Substitutions in a minibinder against a Vibrio HEPN domain-containing protein

The target is a HEPN domain-containing protein from Vibrio, or possibly one domain of it: MTMQNHWLKKAAFLLHQASEHLFACTLLTCTNYLPKSHNIEKLGKLCVQVDAEFATIFPLDNKFHRRCFRRLQRAYIEARYSEHYEITVEELTYLEGEVQKLKGLVEQVCLGRGQS

The starting minibinder is: MQVIALDLKKDGRVDVRYYRDLDLIFEEIVEDMSDAISLAKEILRKLGISASNIEIMIVDDEEDDVGYFDGSIEEYIEERGKLPTEVYIIIFR

Folding the sequences together gives this model.
């Protein structure tokens, strides 16, 4: 394991945590219900029921997008417990962009509810 | 956080590891996946953990749809017709 791979794995874990917290904020604010889960695919699907725009975040429409999301999903466990986990700078760059889009959407959705 | 990891080796044996937070509490290499599943169930039983308090993450790098699985490890094997490469049993309280 290289020093760069170590930092890439930590970045992936942090992006997972950000995504999980952003989905959780939406669910708590909008529905007052948060299931016990670290599965960001499950949490994201619940957010789509709150606002359909959540379906545009982490799309699974091609092989690269699916690989990136699965590596993000796996980061919660594998970045801490597995020497087999790998993620590239390209994949992280894509995922960071999706997390930034998610952050903007959550702010829009949660602020709209809070201001009402 | 508590995790049980099942890691399939190239020789067919399975490395079973139980973590509490980041501390490796227990490790045993068993002869096959069936024995590994049995050992994992025994660990869960000793901890008093029910099926409703776990999530199962399955890793198979040859499949695009690797991740959380709604069902047992046995159901995954039956459905896919092959053994998973790694399994993580994530324990909630």
């Amino acid at each position: 394991m290289t020093m760069q791979n170590h930092w890439l794995k930590k970045a992936a874990f942090l992006l997972h945590q950000a995504s999980e917290h952003l989905f959780a904020c939406t669910l708590l604010t909008c529905t007052n219900y948060l299931p016990k889960s670290h599965n960001i695919e499950k949490l994201g699907k619940l957010c789509v029921q709150v606002d359909a725009e959540f379906a545009t975040i982490f799309p699974l429409d091609n092989k690269f997008h699916r690989r990136c999301f699965r590596r993000l999903q796996r980061a919660y466990i594998e970045a801490r417990y597995s020497e087999h986990y790998e993620i590239t700078v390209e994949e992280l760059t894509y995922l960071e962009g999706e997390v930034q889009k998610l952050k903007g959407l959550v702010e829009q959705v949660c602020l709209g509810r809070g201001q009402s | 956080m508590q995790v049980i990891a099942l890691d399939l080796k190239k020789d067919g044996r399975v490395d079973v590891r139980y973590y509490r937070d980041l501390d490796l509490i227990f490790e045993e290499i068993v002869e096959d996946m069936s024995d590994a599943i049995s050992l994992a169930k025994e660990i869960l039983r000793k901890l008093g953990i029910s099926a409703s308090n776990i999530e199962i993450m399955i890793v198979d790098d040859e499949e695009d749809d690797v991740g959380y699985f709604d069902g047992s490890i046995e159901e995954y094997i039956e459905e896919r017709g092959k053994l998973p490469t790694e399994v993580y049993i994530i324990i909630f309280r």

All structures and binding outcomes here are computed predictions, not measurements.

1. Is the G67E/R93Q variant predicted to retain less affinity than the starting design, our first reference? Result: No, it is predicted to hold far more, and it becomes the reference. Binder Gly67 grazes target Gln73, and binder Arg93 makes a backbone hydrogen bond to target Lys36, whereas neither replacement keeps a steady contact. The benefit may be indirect: binder Asn53 now hydrogen-bonds to target Lys36, and binder Asp64 gains salt bridges to target Arg71 and Arg74.

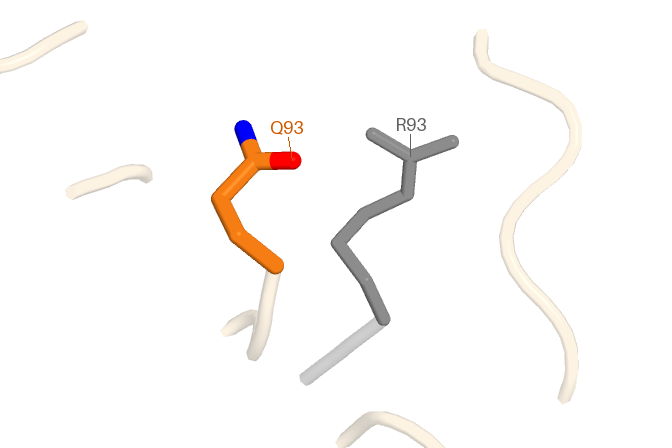
R93Q, with the old side chain gray and the new one orange; target residues, otherwise blue, are too distant to appear. Throughout, dashed lines are the polar contacts of just the one model drawn; a bond that most other predictions lack is treated as absent in the text.

2. Should the D21G/Y68D variant bind worse than the reference? Result: Yes, it is predicted to bind far worse. In the reference, binder loop residue Asp21 makes a backbone hydrogen bond to target Tyr81, and binder Tyr68, on strand 5, rests against target Asn39. The variant cannot be placed reliably, so a looser loop and lost aromatic packing are only possible explanations.

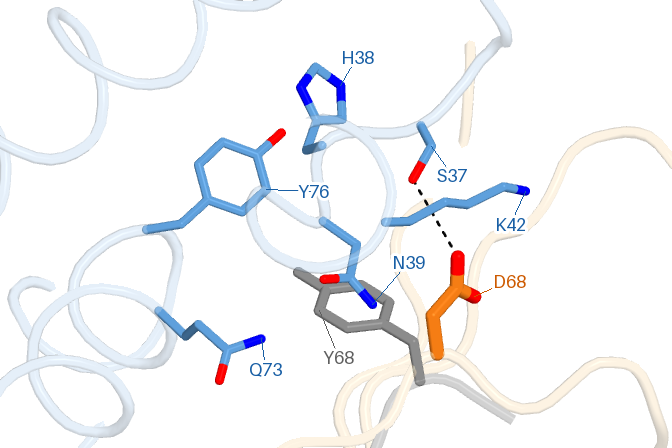
Y68D, with target residues including His38, Asn39 and Gln73.

3. Does S52W/D65W tend to improve or spoil predicted binding? Result: It seems to do neither, so the reference stays. Binder loop position 52 only brushes target Lys36 with either side chain. Binder Asp65 forms salt bridges with target Arg66 and Arg70, while Trp65 lies against that Arg70, so packing may compensate for the lost charge pairing.

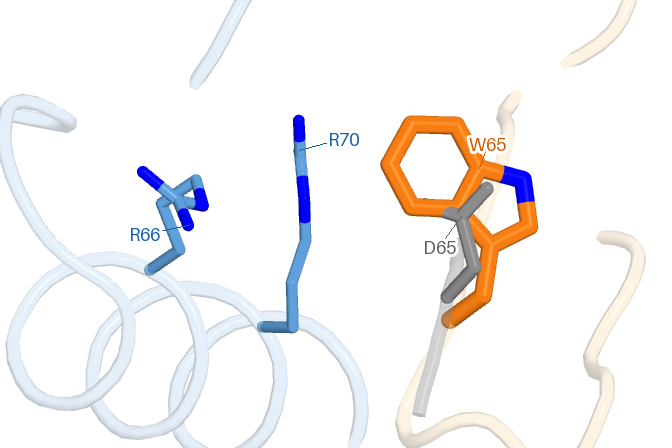
D65W beside target Arg66 and Arg70.

4. Would ordering V59Y/Y68F give us a better binder? Result: No, a much worse one is predicted. Binder Val59, on strand 4, touches target Arg74 and Glu78, but Tyr59 keeps only Arg74. Binder Phe68 still meets target Asn39. The binder also loses the salt bridge from its Asp61 to target Arg74 and the packing of its Val66 against target Arg70. Crowding by Tyr59 is plausible, though neither substitution is tested alone.

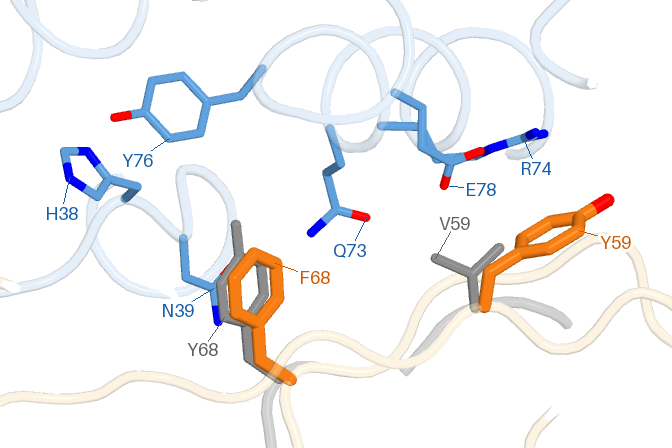
V59Y/Y68F, with target residues including Asn39, Arg74 and Glu78.

5. Is Y88H expected to increase affinity? Result: No, essentially no change is expected. Binder Tyr88, on strand 6, lies against target Ile77 and Glu78 and hydrogen-bonds to the latter. Histidine keeps only the Ile77 contact, which suggests that a smaller ring can cover this hydrophobic spot and that the hydrogen bond is dispensable.

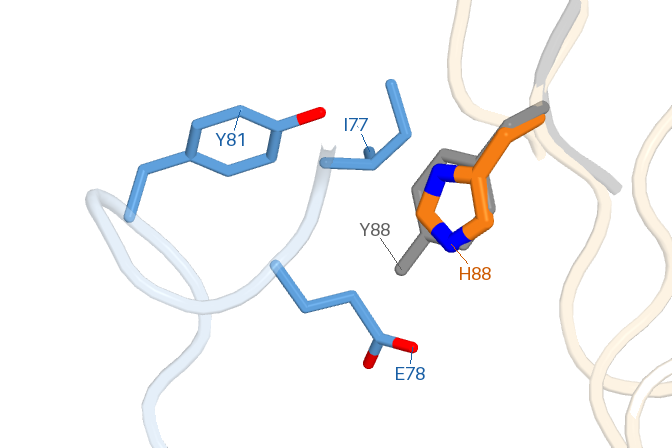
Y88H near target Ile77, Glu78 and Tyr81.

6. Does the A5S/K46E/S50E/R80N variant retain less predicted affinity than the reference? Result: No, it is predicted to retain about the same. These binder positions lie on strand 1, helix 1, a loop and helix 2, respectively. None engages the target steadily before or after, which probably explains why even charge changes are tolerated.

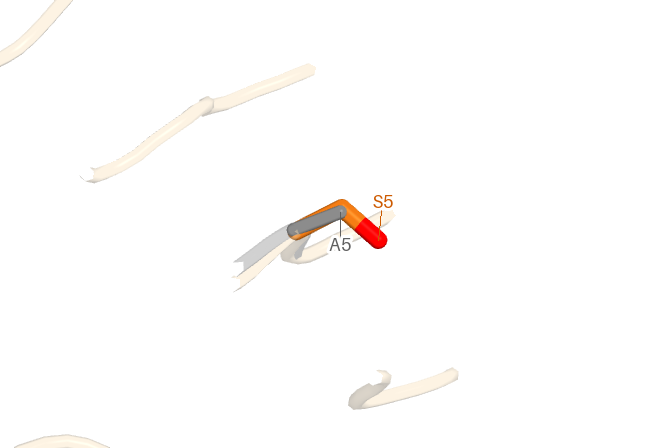
A5S, with no target residue near enough to draw.

7. Should we expect M1I/D21N/L22R/F92Y to bind worse than the reference? Result: Yes, it is predicted to be worse. In the binder's loops, Ile1 and Asn21 preserve their predecessors' contacts. Binder Leu22 rests on target Arg80, whereas Arg22 brings a like charge there, a plausible source of repulsion. Binder Tyr92 gives up packing against target Ser37 and gains a hydrogen bond to the backbone of target His38, so it too may contribute.

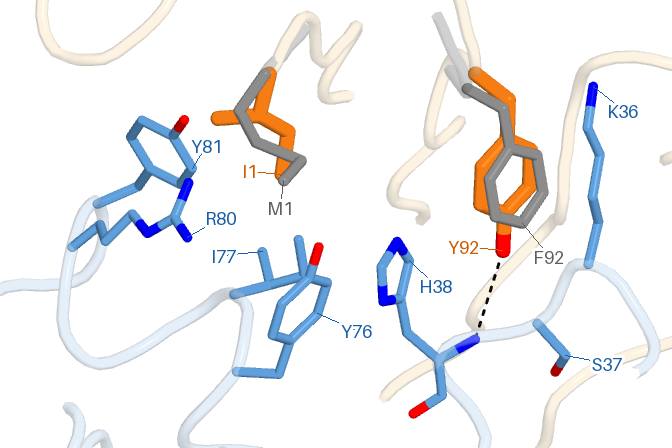
M1I/F92Y, with target residues including Lys36, His38, Tyr76 and Arg80.

8. Does D21N alone tend to improve or spoil modelled binding? Result: It appears to do neither. Binder residue 21 keeps its hydrogen bond to target Tyr81, and a bond made through the backbone need not depend on side-chain charge. The loss in design 7 therefore probably involves the other substitutions.

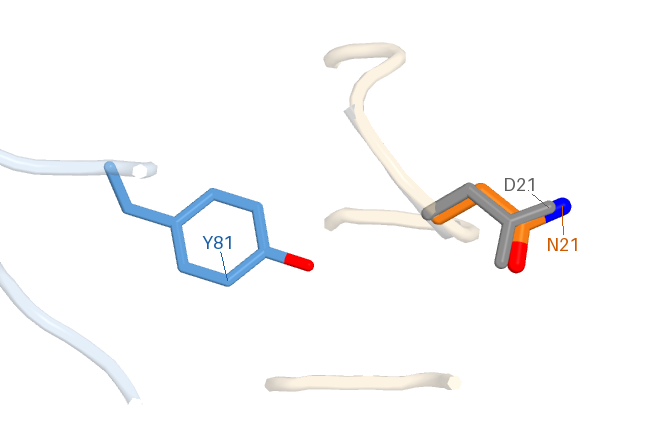
D21N beside target Tyr81.

9. Would E86K give us a better binder than we have now? Result: Yes, a better binder is predicted, and it becomes the reference. Binder Glu86, on strand 6, sits close to the similarly negative target Glu78. Lysine turns that pairing into a salt bridge. This apparently outweighs the new like-charge approaches of binder Lys86 to target Arg74 and binder Asp61 to target Glu78.

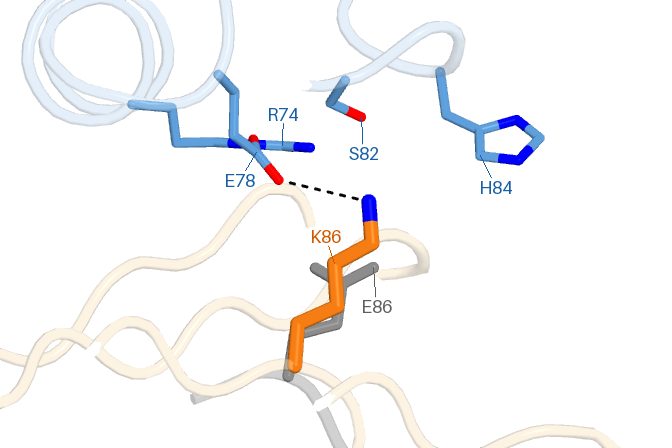
E86K among target Arg74, Glu78, Ser82 and His84.

10. Is D21E/D64K/I90K/F92H expected to increase affinity? Result: No, a large decrease is expected. Binder Glu21 keeps the backbone bond, but Lys64 forfeits the salt bridges to target Arg71 and Arg74. Binder Lys90 puts a charge where isoleucine meets target Tyr76 and Ile77, and binder His92 loses phenylalanine's contacts with target Ser37 and His38. Both charge pairing and hydrophobic packing seem to suffer, and their effects cannot be separated.

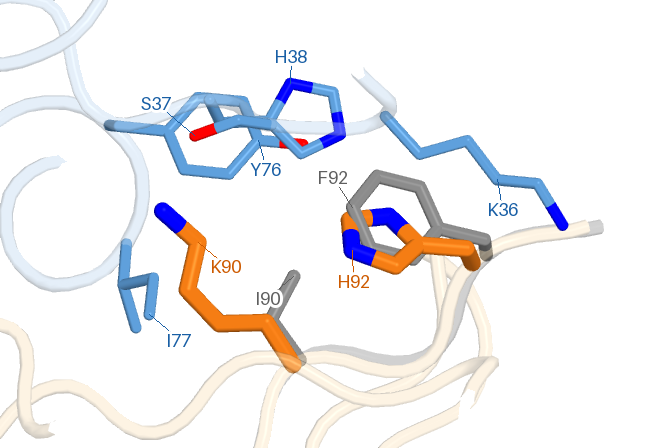
I90K/F92H, with target Lys36, Ser37, His38, Tyr76 and Ile77.

11. Is Y19V/S50D/D64E/K86H predicted to retain less affinity than the reference? Result: No, it is predicted to hold more, and it becomes the reference. Binder Val19 still meets target Tyr81, and binder Asp50 has no steady contact. Binder Glu64 trades salt bridges for glancing contacts with target Lys63, Arg67, Arg70 and Arg71. Binder His86 settles against target His84, losing the bridge to target Glu78 but also the like-charge approach to target Arg74. That exchange may help, though the contacts do not clearly explain the gain.

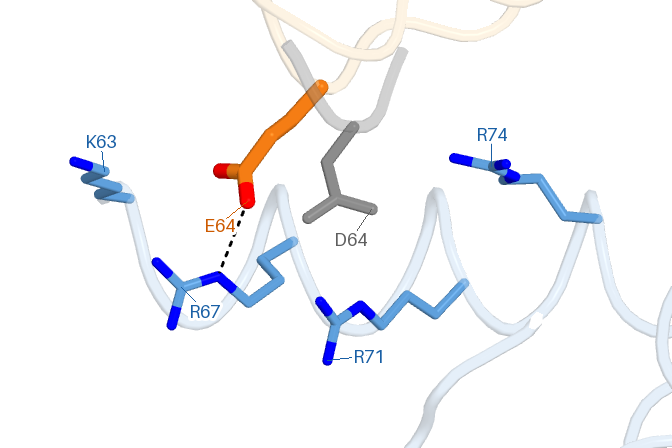
D64E near target Lys63, Arg67, Arg71 and Arg74.

12. Should V19Y/E64D/V66D/F92Y bind the target worse than the reference? Result: Yes, far worse, by prediction. Binder positions 19 and 64 revert to their earlier residues. Binder Val66, on strand 5, nestles against target Arg70, Gln73 and Arg74, while Asp66 offers only a backbone hydrogen bond to Arg70. Binder Tyr92 again loses target Ser37. The lost packing may outweigh the contacts gained around target Tyr81.

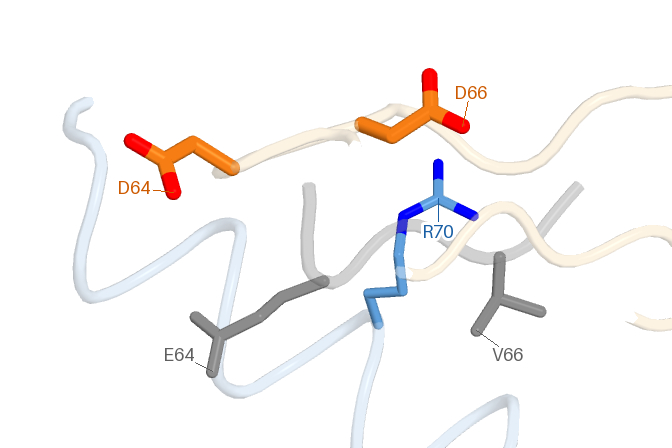
E64D/V66D near target Arg70, with the old binder laid onto the new pose.

13. Is D7G/E64A likely to improve or spoil binding? Result: It is predicted to spoil it badly. Binder Asp7, on strand 1, skims target His84, and binder Glu64 lightly touches the target's basic helix. Neither replacement holds a contact, the pose shifts, and binder Leu22 leaves target Arg80. Such faint contacts hardly explain the loss, although weaker long-range attraction or a strand loosened by glycine might.

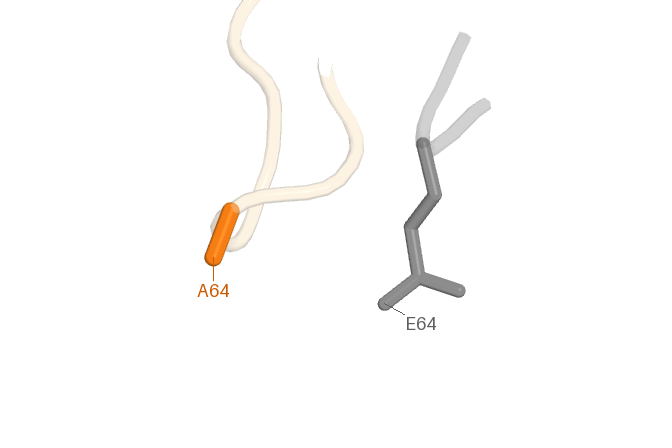
E64A, with the old binder laid onto the new pose and no target residue close enough to show.

14. Would ordering M57T/D65Y give us a better binder? Result: No, the prediction is a much worse one. Binder Met57, on strand 4, leans on target Ile77, which the shorter threonine scarcely reaches. Binder Tyr65 loses the salt bridge to target Arg70 without the packing that tryptophan supplies in design 3. Either loss could matter.

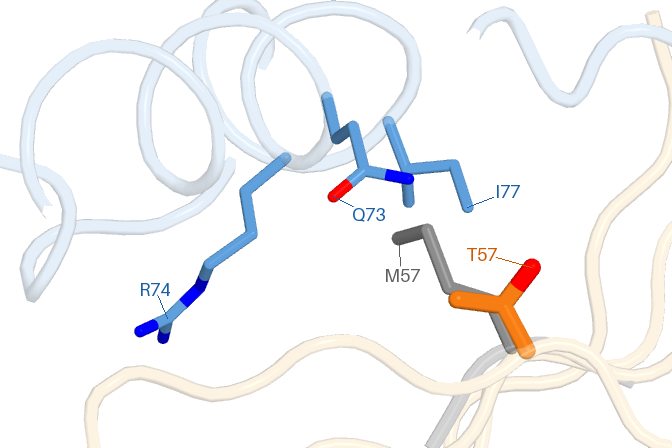
M57T near target Gln73, Arg74 and Ile77.

15. Is E55L expected to raise affinity? Result: No, a large drop is expected. Binder Glu55, on strand 4, sits against target Ser37 and hydrogen-bonds to it and to the backbone of target His38. Leucine's side chain cannot make these bonds. Binder Asn53 also lets go of target Lys36, and binder Phe92 of target Ser37, suggesting that the glutamate anchors this whole edge of the interface.

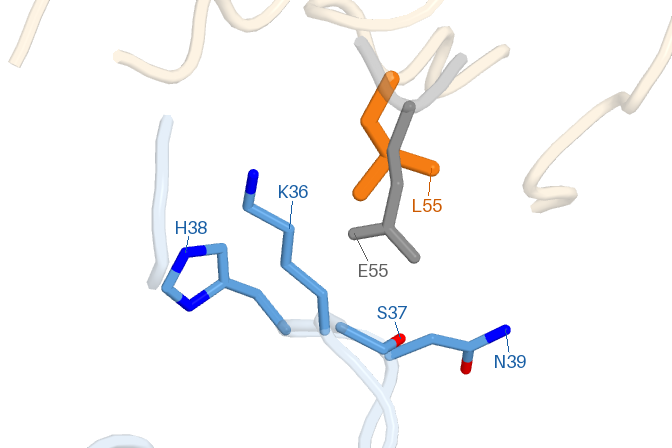
E55L facing target Lys36, Ser37, His38 and Asn39.

16. Does V66W retain less modelled affinity than the reference? Result: Yes, it is predicted to retain far less. Binder Trp66 touches target Arg70, Gln73 and Arg74 just as valine does, so the contacts do not explain the drop. The large ring may simply fit poorly between the binder's strand and the target's helix.

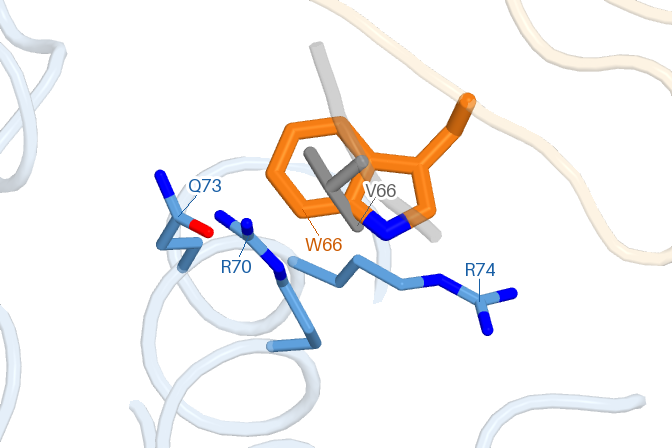
V66W against target Arg70, Gln73 and Arg74.

17. Should M1W/E55R/D61L/Y88A bind worse than the reference? Result: Yes, it is predicted to be much worse, and no reliable pose emerges. Binder Met1 only grazes the target, but the other substitutions remove the side chains that bond to target Ser37 and His38, pair with target Arg74 and cover target Ile77. Given design 15, losing binder Glu55 could be enough by itself.

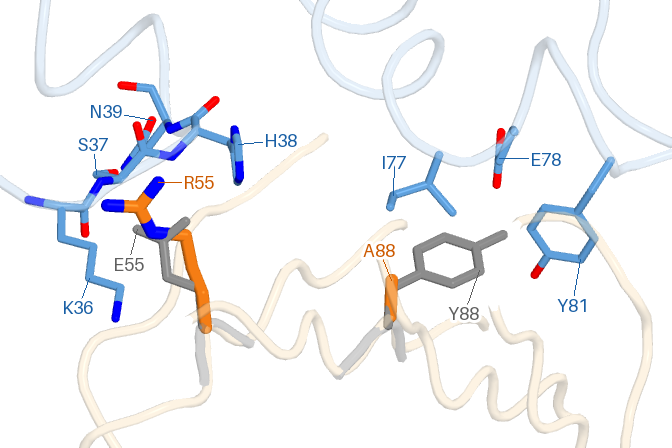
E55R/Y88A laid onto the earlier design's pose, near target residues including Ser37, His38 and Ile77.

18. Does E55H/M57F/V66Y/Y88F tend to improve or spoil predicted binding? Result: It is predicted to spoil it severely. The variant has no trustworthy placement, so its contacts are unknown. It alters the binder residues covering target Ile77, removes binder Glu55 and enlarges binder Val66. The latter changes echo designs 15 and 16, making them likely contributors.

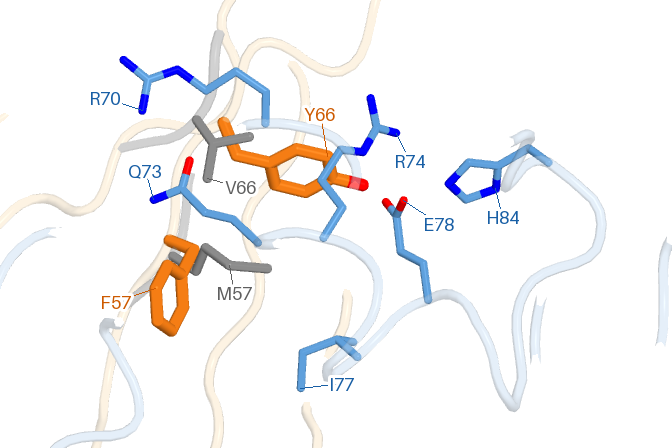
M57F/V66Y laid onto the earlier design's pose, near target residues including Arg70, Arg74 and Ile77.

19. Would H86Y/Y88F give us a better binder than we have now? Result: No, a far worse binder is predicted. Binder Tyr86 stays against target His84 and adds a hydrogen bond to target Ser82. Binder Phe88 keeps its packing but lacks the hydroxyl that bonds to target Glu78 and His84. Since design 5 tolerates losing the Glu78 bond, the missing His84 bond or the bulk at binder position 86 may matter more.

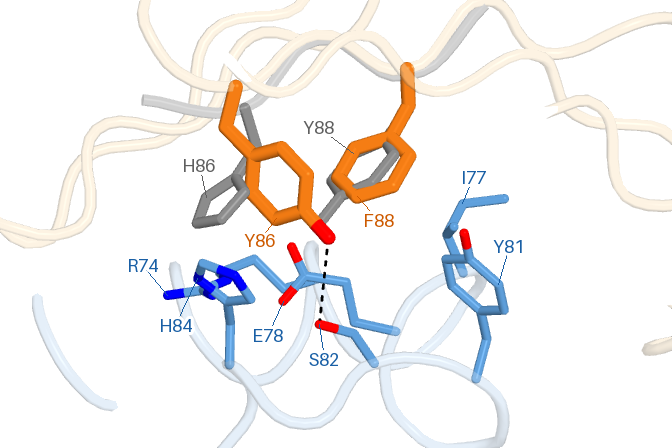
H86Y/Y88F, with target residues including Glu78, Ser82 and His84.

Design 11 is the best of the series and is predicted to bind far better than the start. It carries Y19V/S50D/D64E/G67E/E86H/R93Q: MQVIALDLKKDGRVDVRYVRDLDLIFEEIVEDMSDAISLAKEILRKLGIDASNIEIMIVDDEEEDVEYFDGSIEEYIEERGKLPTHVYIIIFQ

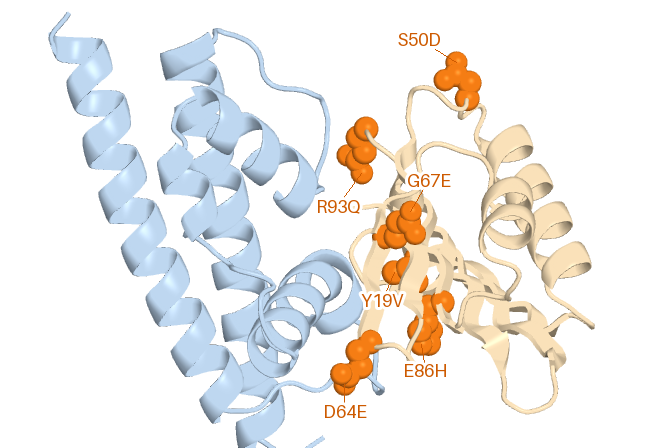
The final complex, with the target pale blue, the binder pale orange and side chains that differ from the start as orange spheres.

What does this target want from a binder? At the target loop from Lys36 to Asn39, the predictions favor a hydrogen-bonding glutamate at binder position 55, accompanied by binder Asn53, Tyr68 and Phe92. Along the target helix, they favor a compact valine at binder position 66 and probably at 59. Hydrophobic binder Met57 and Ile90 cover target Ile77, together with a polar ring at binder position 88.

The favored designs also keep acidic binder residues at 61, 64 and 65 near the target's arginines, although tryptophan appears tolerable at 65. Binder position 86, near target Glu78 and His84, does better with lysine than glutamate and holds histidine in the best design. The clearest things to avoid in the binder are leucine in place of Glu55 and a bulky ring at 66. Less certainly, because the evidence comes from combined substitutions, the predictions disfavor positive charge at binder positions 22, 64 and 90.